Biochemist: Which surface does this nanobody cover on its target, a DUF2384 domain-containing protein from Aquirufa?

The target sequence is: MKDQIGYNKKRKDKSLLKDSHCELEILVAELVDYGIEVFNKEEDKFHRWMNKPNDSLDKNTPESLLDSIVGIQEVRNCLNRIEFGNLA

The starting nanobody is: DVQLVESGGGLVQAGGSLRLSCAASGFTLGFYPMYWGRQAPGKGREWVSGINSIAGITAYASSVKGRFTISRDNAKNTLYLQMNNLKPEDTALYYCVKPRSASATPSADDDSLAYWGQGTQVTVSS

Predicted structure:
């Protein structure tokens, strides 16, 4: 039986999605679900935000940072600041 | 409402090519990992290919790697599967699949966490 790190012991080796899912893809999916909630389920607004250069991200777009765990965390921190205003 | 409408299937000779399309509505396609699945007669469903939500990373079943290419056009809210060098064993009903949330992990043999389209038939003659 498996822990919660993406590739749980159940059948992951026999599934395309389990074999192709890495920690990065899981974290991206969780980020997207969080971002949509931060924007009150207004997916178009979240999409625009993800594609605009962001001063808090050294002028990178949030989308461009999803190729690393560190980049994902930076984008998540930006979303947290938007939602709660407690880290800005 | 979520809708997934597949098209582009048909009858083709072995070695041929087809391009499948999936027109999506009711959601922003680019926010979700999207998948193509298939079901041959008398067999269970299997995954064919997937593309992740934002970074566009792709994955393929070993049986189709190098022959099939998944892609999407977010401006048209449409997912594609380019199928080249088709073989009789590729004969199946092909489905476009959307997870219910971006983090949901649907299984090919238990699809309660996903929306599946109606499918488009691909028949490859020998």
């Amino acid at each position: 039986m498996k822990d919660q790190i993406g590739y749980n012991k159940k059948r992951k080796d026999k599934s395309l999605l389990k074999d192709s899912h890495c920690e990065l893809e899981i974290l991206v999916a969780e980020l997207v679900d969080y971002g949509i909630e931060v924007f009150n389920k207004e997916e178009d607004k979240f999409h625009r935000w993800m594609n605009k250069p962001n001063d808090s991200l050294d002028k990178n777009t949030p989308e461009s940072l999803l190729d690393s765990i560190v980049g994902i965390q930076e984008v998540r921190n930006c979303l947290n600041r938007i939602e709660f205003g407690n880290l800005a | 409402d979520v809708q997934l409408v597949e098209s582009g299937g048909g009858l083709v000779q072995a070695g041929g090519s087809l391009r499948l399309s999936c027109a999506a509505s009711g959601f922003t396609l680019g926010f979700y990992p999207m998948y193509w699945g298939r079901q041959a007669p008398g067999k269970g469903r299997e995954w064919v290919s997937g593309i992740n939500s934002i970074a566009g990373i792709t994955a393929y079943a070993s049986s189709v790697k190098g022959r099939f290419t998944i892609s999407r056009d977010n401006a048209k809210n449409t997912l594609y599967l380019q199928m080249n060098n088709l073989k009789p064993e590729d004969t199946a009903l092909y489905y476009c699949v959307k997870p219910r949330s971006a983090s949901a992990t649907p299984s090919a043999d238990d699809d309660s966490l996903a929306y599946w389209g109606q499918g488009t038939q691909v028949t490859v003659s020998s």

Structural biologist: A largely helical patch of hydrophobic and acidic residues. The binder's CDR1 lies around target E43, F46 and H47, CDR2 reaches target V28 and L66, and CDR3 hydrogen-bonds to target D33. Framework W47 rests on L16 in a target loop. All structures and outcomes here come from computation, and none is measured.

Biochemist: The first trial makes three substitutions in the binder: F31G, I57W and S101D. What do they replace?

Structural biologist: F31 in CDR1 lies against target V32, E43, F46 and H47. I57 in CDR2 grazes target L24 and E25, and S101 in CDR3 grazes target D33. The variant ranks worse and cannot be placed reliably. Lost aromatic packing, added bulk or repulsion between acids could each contribute.

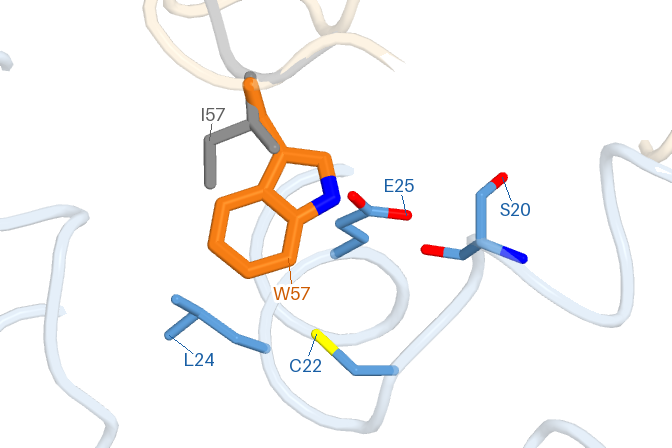
I57W near target S20, C22, L24 and E25, overlaid on the earlier pose, with the old side chain gray, the new orange and target residues blue. In every panel, a dashed line is a polar contact in that particular model; the description keeps to bonds found in a majority of the models.

Biochemist: What about I54F in CDR2?

Structural biologist: The isoleucine contacts target V28, V32, E63 and L66. Phenylalanine ranks better, making this the incumbent, the design that subsequent trials build on. The binder shifts, but the ring meets the same residues, perhaps covering this mostly hydrophobic patch more fully.

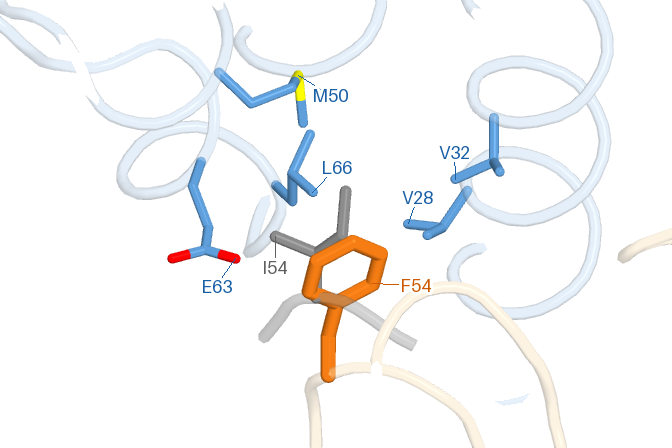
I54F among target V28, V32, M50, E63 and L66.

Biochemist: And I51P, in the same loop?

Structural biologist: I51 has no consistent target contact. The variant is inferior by the score. Proline finds no steady partner either, and the pose moves: binder N52 loses its hydrogen bond and packing with target E25, while binder F31 trades target E43 for M50. Proline restricts the backbone, so it may act through loop shape.

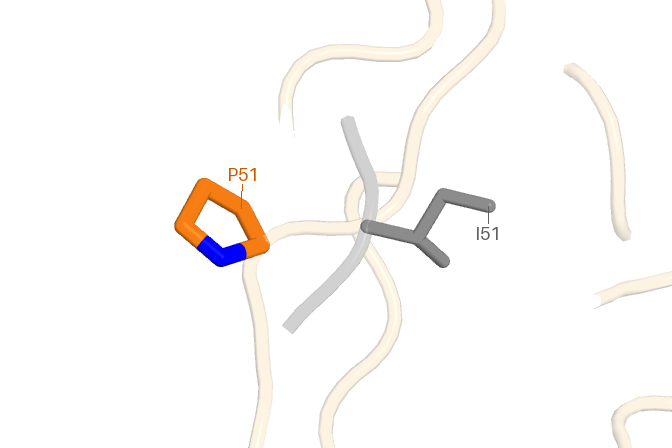
I51P, with the old binder overlaid on the new pose and no target residue close enough to draw.

Biochemist: How does F31L fare?

Structural biologist: The CDR1 ring sits against target V32, E43, F46 and H47. Leucine ranks far better and joins the incumbent. It exchanges target V32 for I36 and keeps the others. As the binder resettles, its T28 packs against target E43 and its F54 leaves target V28. A smaller, branched hydrophobe probably fits this hollow more comfortably.

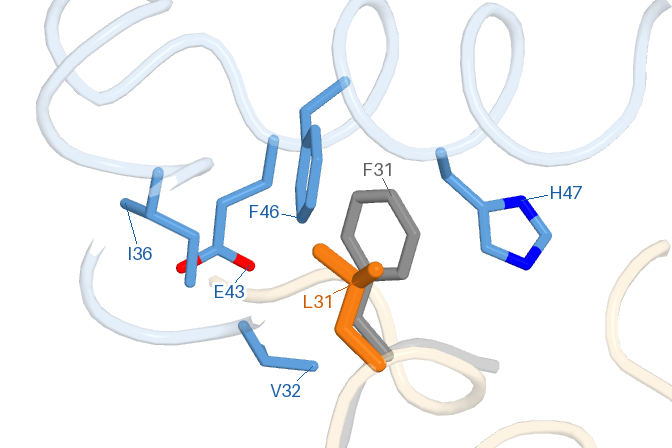
F31L among target V32, I36, E43, F46 and H47.

Biochemist: What if F54I then restores the original residue?

Structural biologist: Binder F54 now touches target V32, M50, E63 and L66. The reversion ranks far worse. Isoleucine reaches only target V28, and CDR1 slips: binder T28 hydrogen-bonds to target H47 instead of E43, and binder L31 loses target I36. In this version of CDR2, the ring seems to help hold the whole pose.

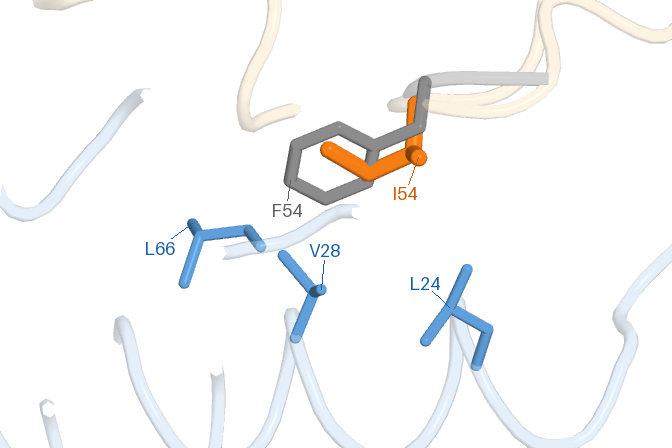
F54I near target L24, V28 and L66, with the old binder overlaid on the new pose.

Biochemist: Next come F27W in CDR1 and T105Q and S107A in CDR3, all together.

Structural biologist: Binder F27 brushes target E43, binder T105 has no steady partner, and binder S107 contacts target K14. The combination ranks about level, so the incumbent stays. Tryptophan still brushes target E43, glutamine grazes target I26, and alanine loses the lysine contact. Binder F54 regains target V28. Either these changes matter little or they offset one another.

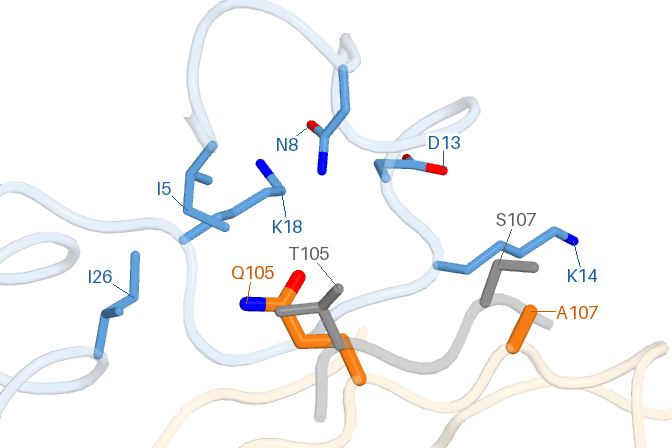
T105Q and S107A with nearby target residues, including K14, K18 and I26.

Biochemist: What does F27M do by itself?

Structural biologist: It replaces a ring that only skims target E43, and it ranks far worse. Methionine settles on target H47, and CDR1 slips again, separating binder T28 from target E43 and binder L31 from target I36. Binder D1 also approaches the like charge of target D44. The phenylalanine may support the loop's shape.

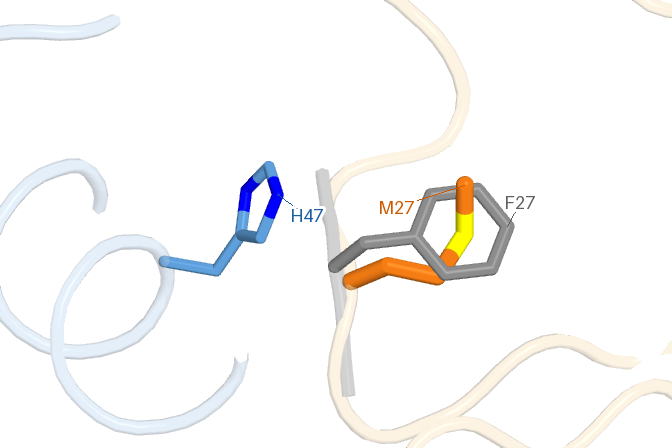
F27M beside target H47, with the old binder overlaid on the new pose.

Biochemist: Suppose CDR2 takes I51P, F54I and A55S at once.

Structural biologist: Beforehand, I51 grazes target L17, F54 contacts target V32, M50, E63 and L66, and A55 has no stable partner. The trio is superior by the score and is carried forward. In a shifted pose, proline meets target L17 and E25, isoleucine keeps target E63 and L66, and serine lies against target V28 and L66. Binder S53 gains a hydrogen bond to target E25, and binder I57 packs against target L17 and L24.

I51P and F54I each rank worse alone in their earlier trials, which suggests that context lets the loop seat differently here. A55S is not tested separately, so no single substitution earns the credit.

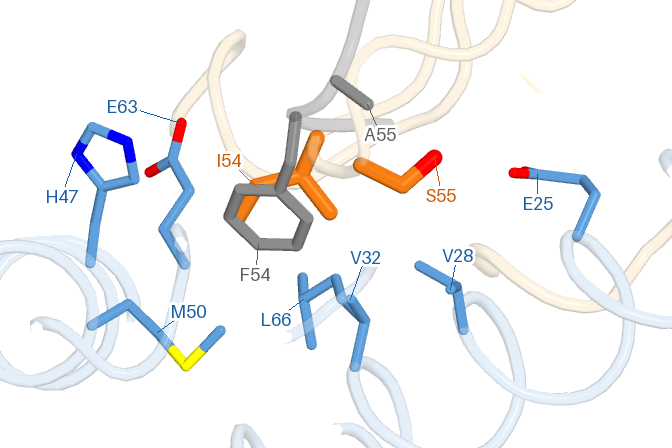
F54I and A55S with target residues including E25, V28, E63 and L66.

Biochemist: From there, what happens with P51L?

Structural biologist: The proline rests on target L17 and E25. Leucine is far inferior by the score. It makes only glancing contact with target L17, and CDR1 slides from target E43 toward H47. Proline's constraint appears to suit this CDR2 sequence, though not the earlier one.

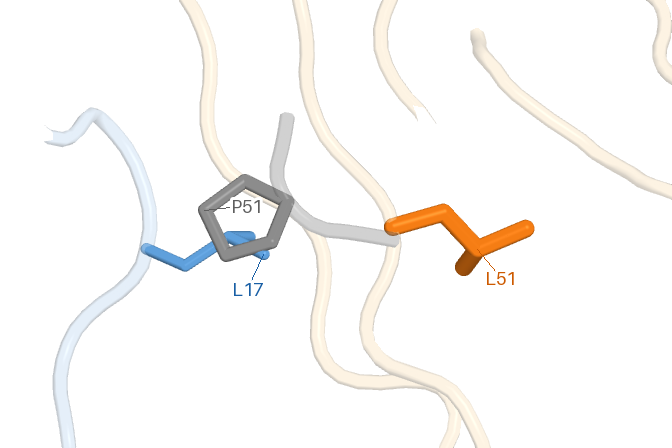
P51L beside target L17, with the old binder overlaid on the new pose.

Biochemist: And G30S in CDR1?

Structural biologist: The glycine lightly touches target H47. Serine ranks worse, although it packs against that histidine and hydrogen-bonds to it. The pose moves, and binder T28, I57 and N74 lose packing with target E43, L17 and H47, respectively. Those losses plausibly outweigh the local gain.

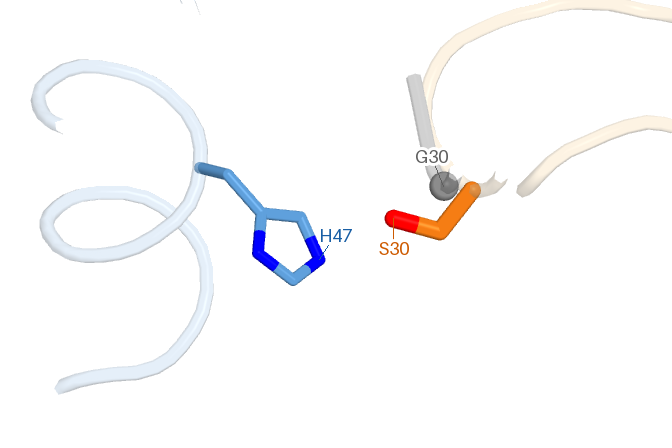
G30S beside target H47.

Biochemist: How about G50E, at the start of CDR2?

Structural biologist: This glycine just reaches target L16. The variant ranks far worse, with no dependable pose to inspect. A long, charged side chain may be hard to accommodate beside the leucines of that target loop.

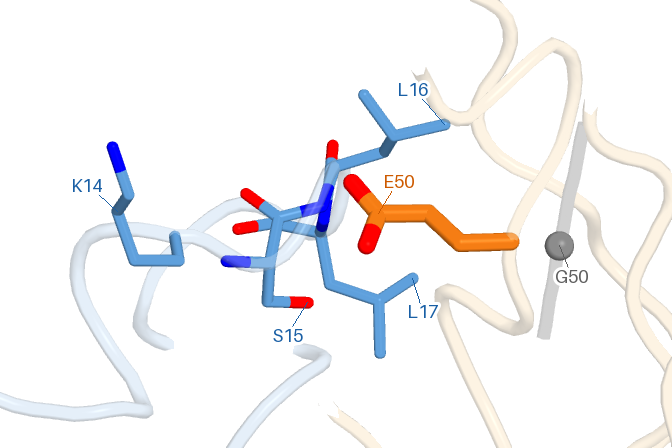
G50E overlaid on the earlier pose, near target K14, S15, L16 and L17.

Biochemist: What does Y32N change in CDR1?

Structural biologist: The tyrosine lies against target I36 and E43 and hydrogen-bonds to the latter. Asparagine is inferior by the score. It keeps a hydrogen bond to target E43 but loses the packing, suggesting that the ring's surface matters here.

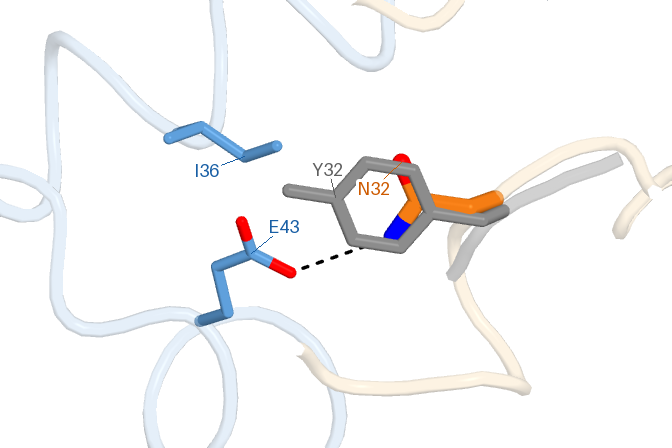
Y32N beside target I36 and E43.

Biochemist: And F27W, this time alone?

Structural biologist: Binder F27 still only skims target E43. Tryptophan ranks far worse. It lies on target H47, while binder T28 leaves target E43 to hydrogen-bond with target H47 and N51, and binder L31 loses target I36. The earlier tie involves different CDR2 and CDR3 sequences, so tolerance for tryptophan apparently depends on the other loops.

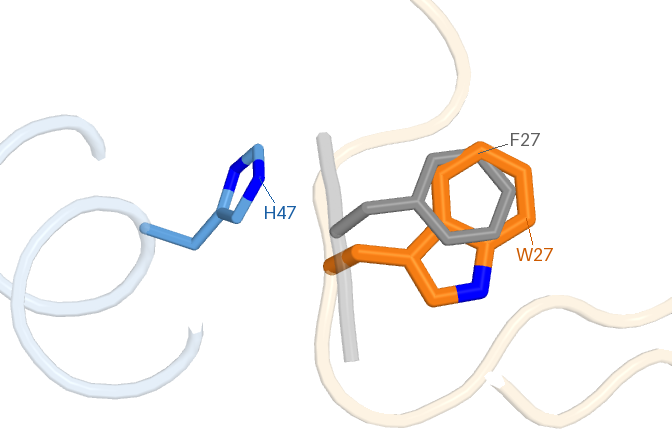
F27W beside target H47, with the old binder overlaid on the new pose.

Biochemist: Over in CDR3, what comes of A102K?

Structural biologist: The alanine nestles against target A29 and V32, with its backbone hydrogen-bonded to target D33. Lysine ranks far worse and yields no reliable placement. Although it could in principle pair with that aspartate, there is probably too little room against the helix.

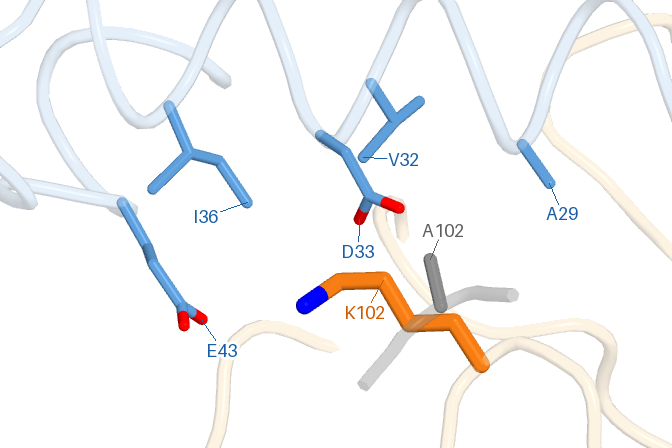
A102K with target A29, V32, D33, I36 and E43.

Biochemist: What about F27S, I54V and A102T, one substitution in each loop?

Structural biologist: F27 brushes target E43, I54 contacts target E63 and L66, and A102 sits at target A29, V32 and D33. The set is far inferior by the score, and its pose is uncertain. Lost loop support, reduced packing or crowding by the branched threonine are all possible, but this trial cannot separate them.

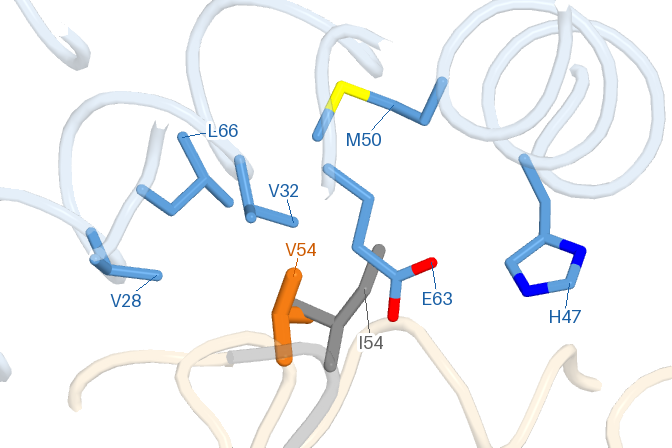
I54V with target V28, V32, H47, M50, E63 and L66.

Biochemist: How does S101Y compare?

Structural biologist: This CDR3 serine makes marginal contact with target D33. Tyrosine ranks about the same and is not kept. It packs against the aspartate as the pose shifts, so there seems to be room for a ring but little reward.

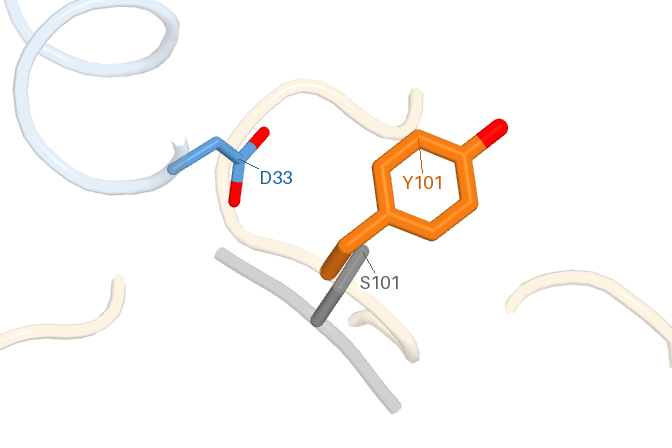
S101Y beside target D33.

Biochemist: And nearby, S103I?

Structural biologist: The serine touches target A29 and hydrogen-bonds to target D33 through both backbone and side chain. The result is roughly a tie, leaving the incumbent in place. In a shifted pose, isoleucine keeps the backbone bond and contacts target I26, A29 and E30. That packing may offset losing the side-chain bond and the contact of binder I57 with target L17.

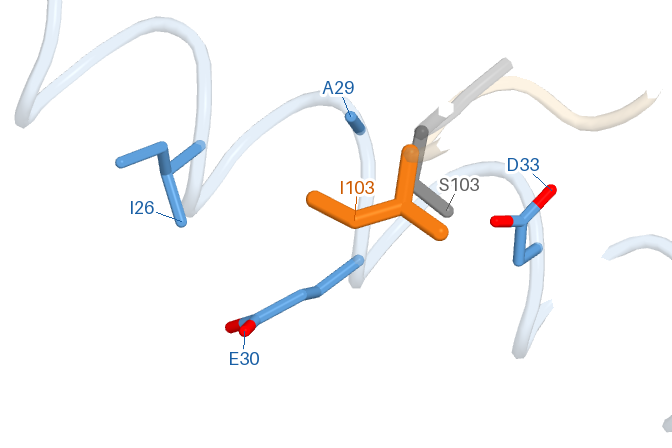
S103I among target I26, A29, E30 and D33.

Biochemist: Back in CDR2, what does A59G do?

Structural biologist: The alanine rests against target L16 and L17. The ranking is essentially unchanged, and alanine stays. Glycine only grazes both leucines, so the methyl group appears to contribute little.

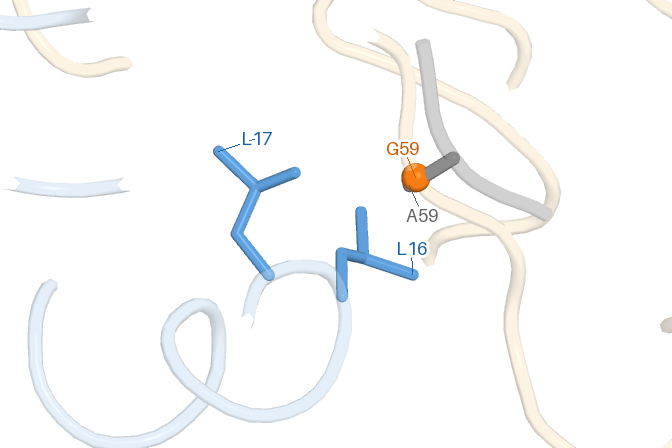
A59G beside target L16 and L17.

Biochemist: And I57L, in that same loop?

Structural biologist: The isoleucine lies against target L17 and L24. Leucine ranks about level and is not adopted. It gives up that packing and merely brushes target E25, so the contacts do not explain the tie.

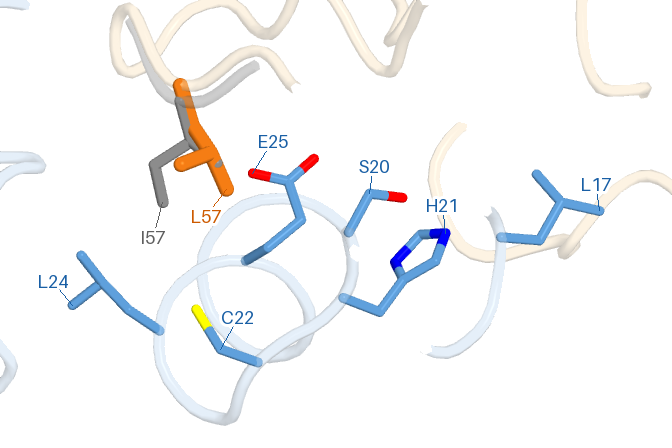
I57L with target residues including L17, L24 and E25.

Biochemist: Which design comes out on top?

Structural biologist: The one carrying F31L, I51P and A55S, with position 54 back at isoleucine. It ranks far better than the start, and its interface is predicted with confidence.

Its sequence is: DVQLVESGGGLVQAGGSLRLSCAASGFTLGLYPMYWGRQAPGKGREWVSGPNSISGITAYASSVKGRFTISRDNAKNTLYLQMNNLKPEDTALYYCVKPRSASATPSADDDSLAYWGQGTQVTVSS

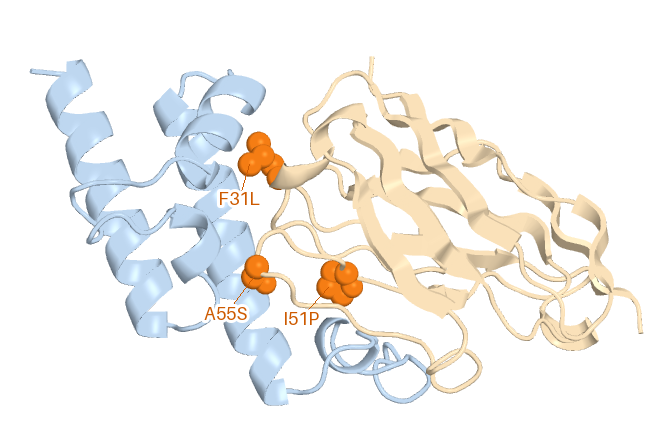
The whole final complex, with the target pale blue, the binder pale orange and side chains that differ from the start as orange spheres.

Biochemist: So what does this target want from a binder?

Structural biologist: In CDR1, the predictions favor leucine at 31 against target I36, F46 and H47, with binder T28 and the aromatic Y32 hydrogen-bonding to target E43. In CDR2, they favor P51, I54 and S55 as a set, spanning target L17, E25, V28, E63 and L66, with binder S53 hydrogen-bonded to target E25. Without that proline and serine, phenylalanine is preferred at 54. In CDR3, they favor a small alanine at 102, with backbone hydrogen bonds from binder 102 and 103 to target D33. Binder positions 57, 59, 101 and 103 tolerate the single substitutions tried.

The predictions disfavor glutamate at binder 50, lysine at 102 and serine at 30, and they make replacing binder F27 risky despite its slight contact. Variants in which binder T28 abandons target E43 to hydrogen-bond with target H47 all rank far worse, so a new contact is best judged by what happens to the rest of the interface.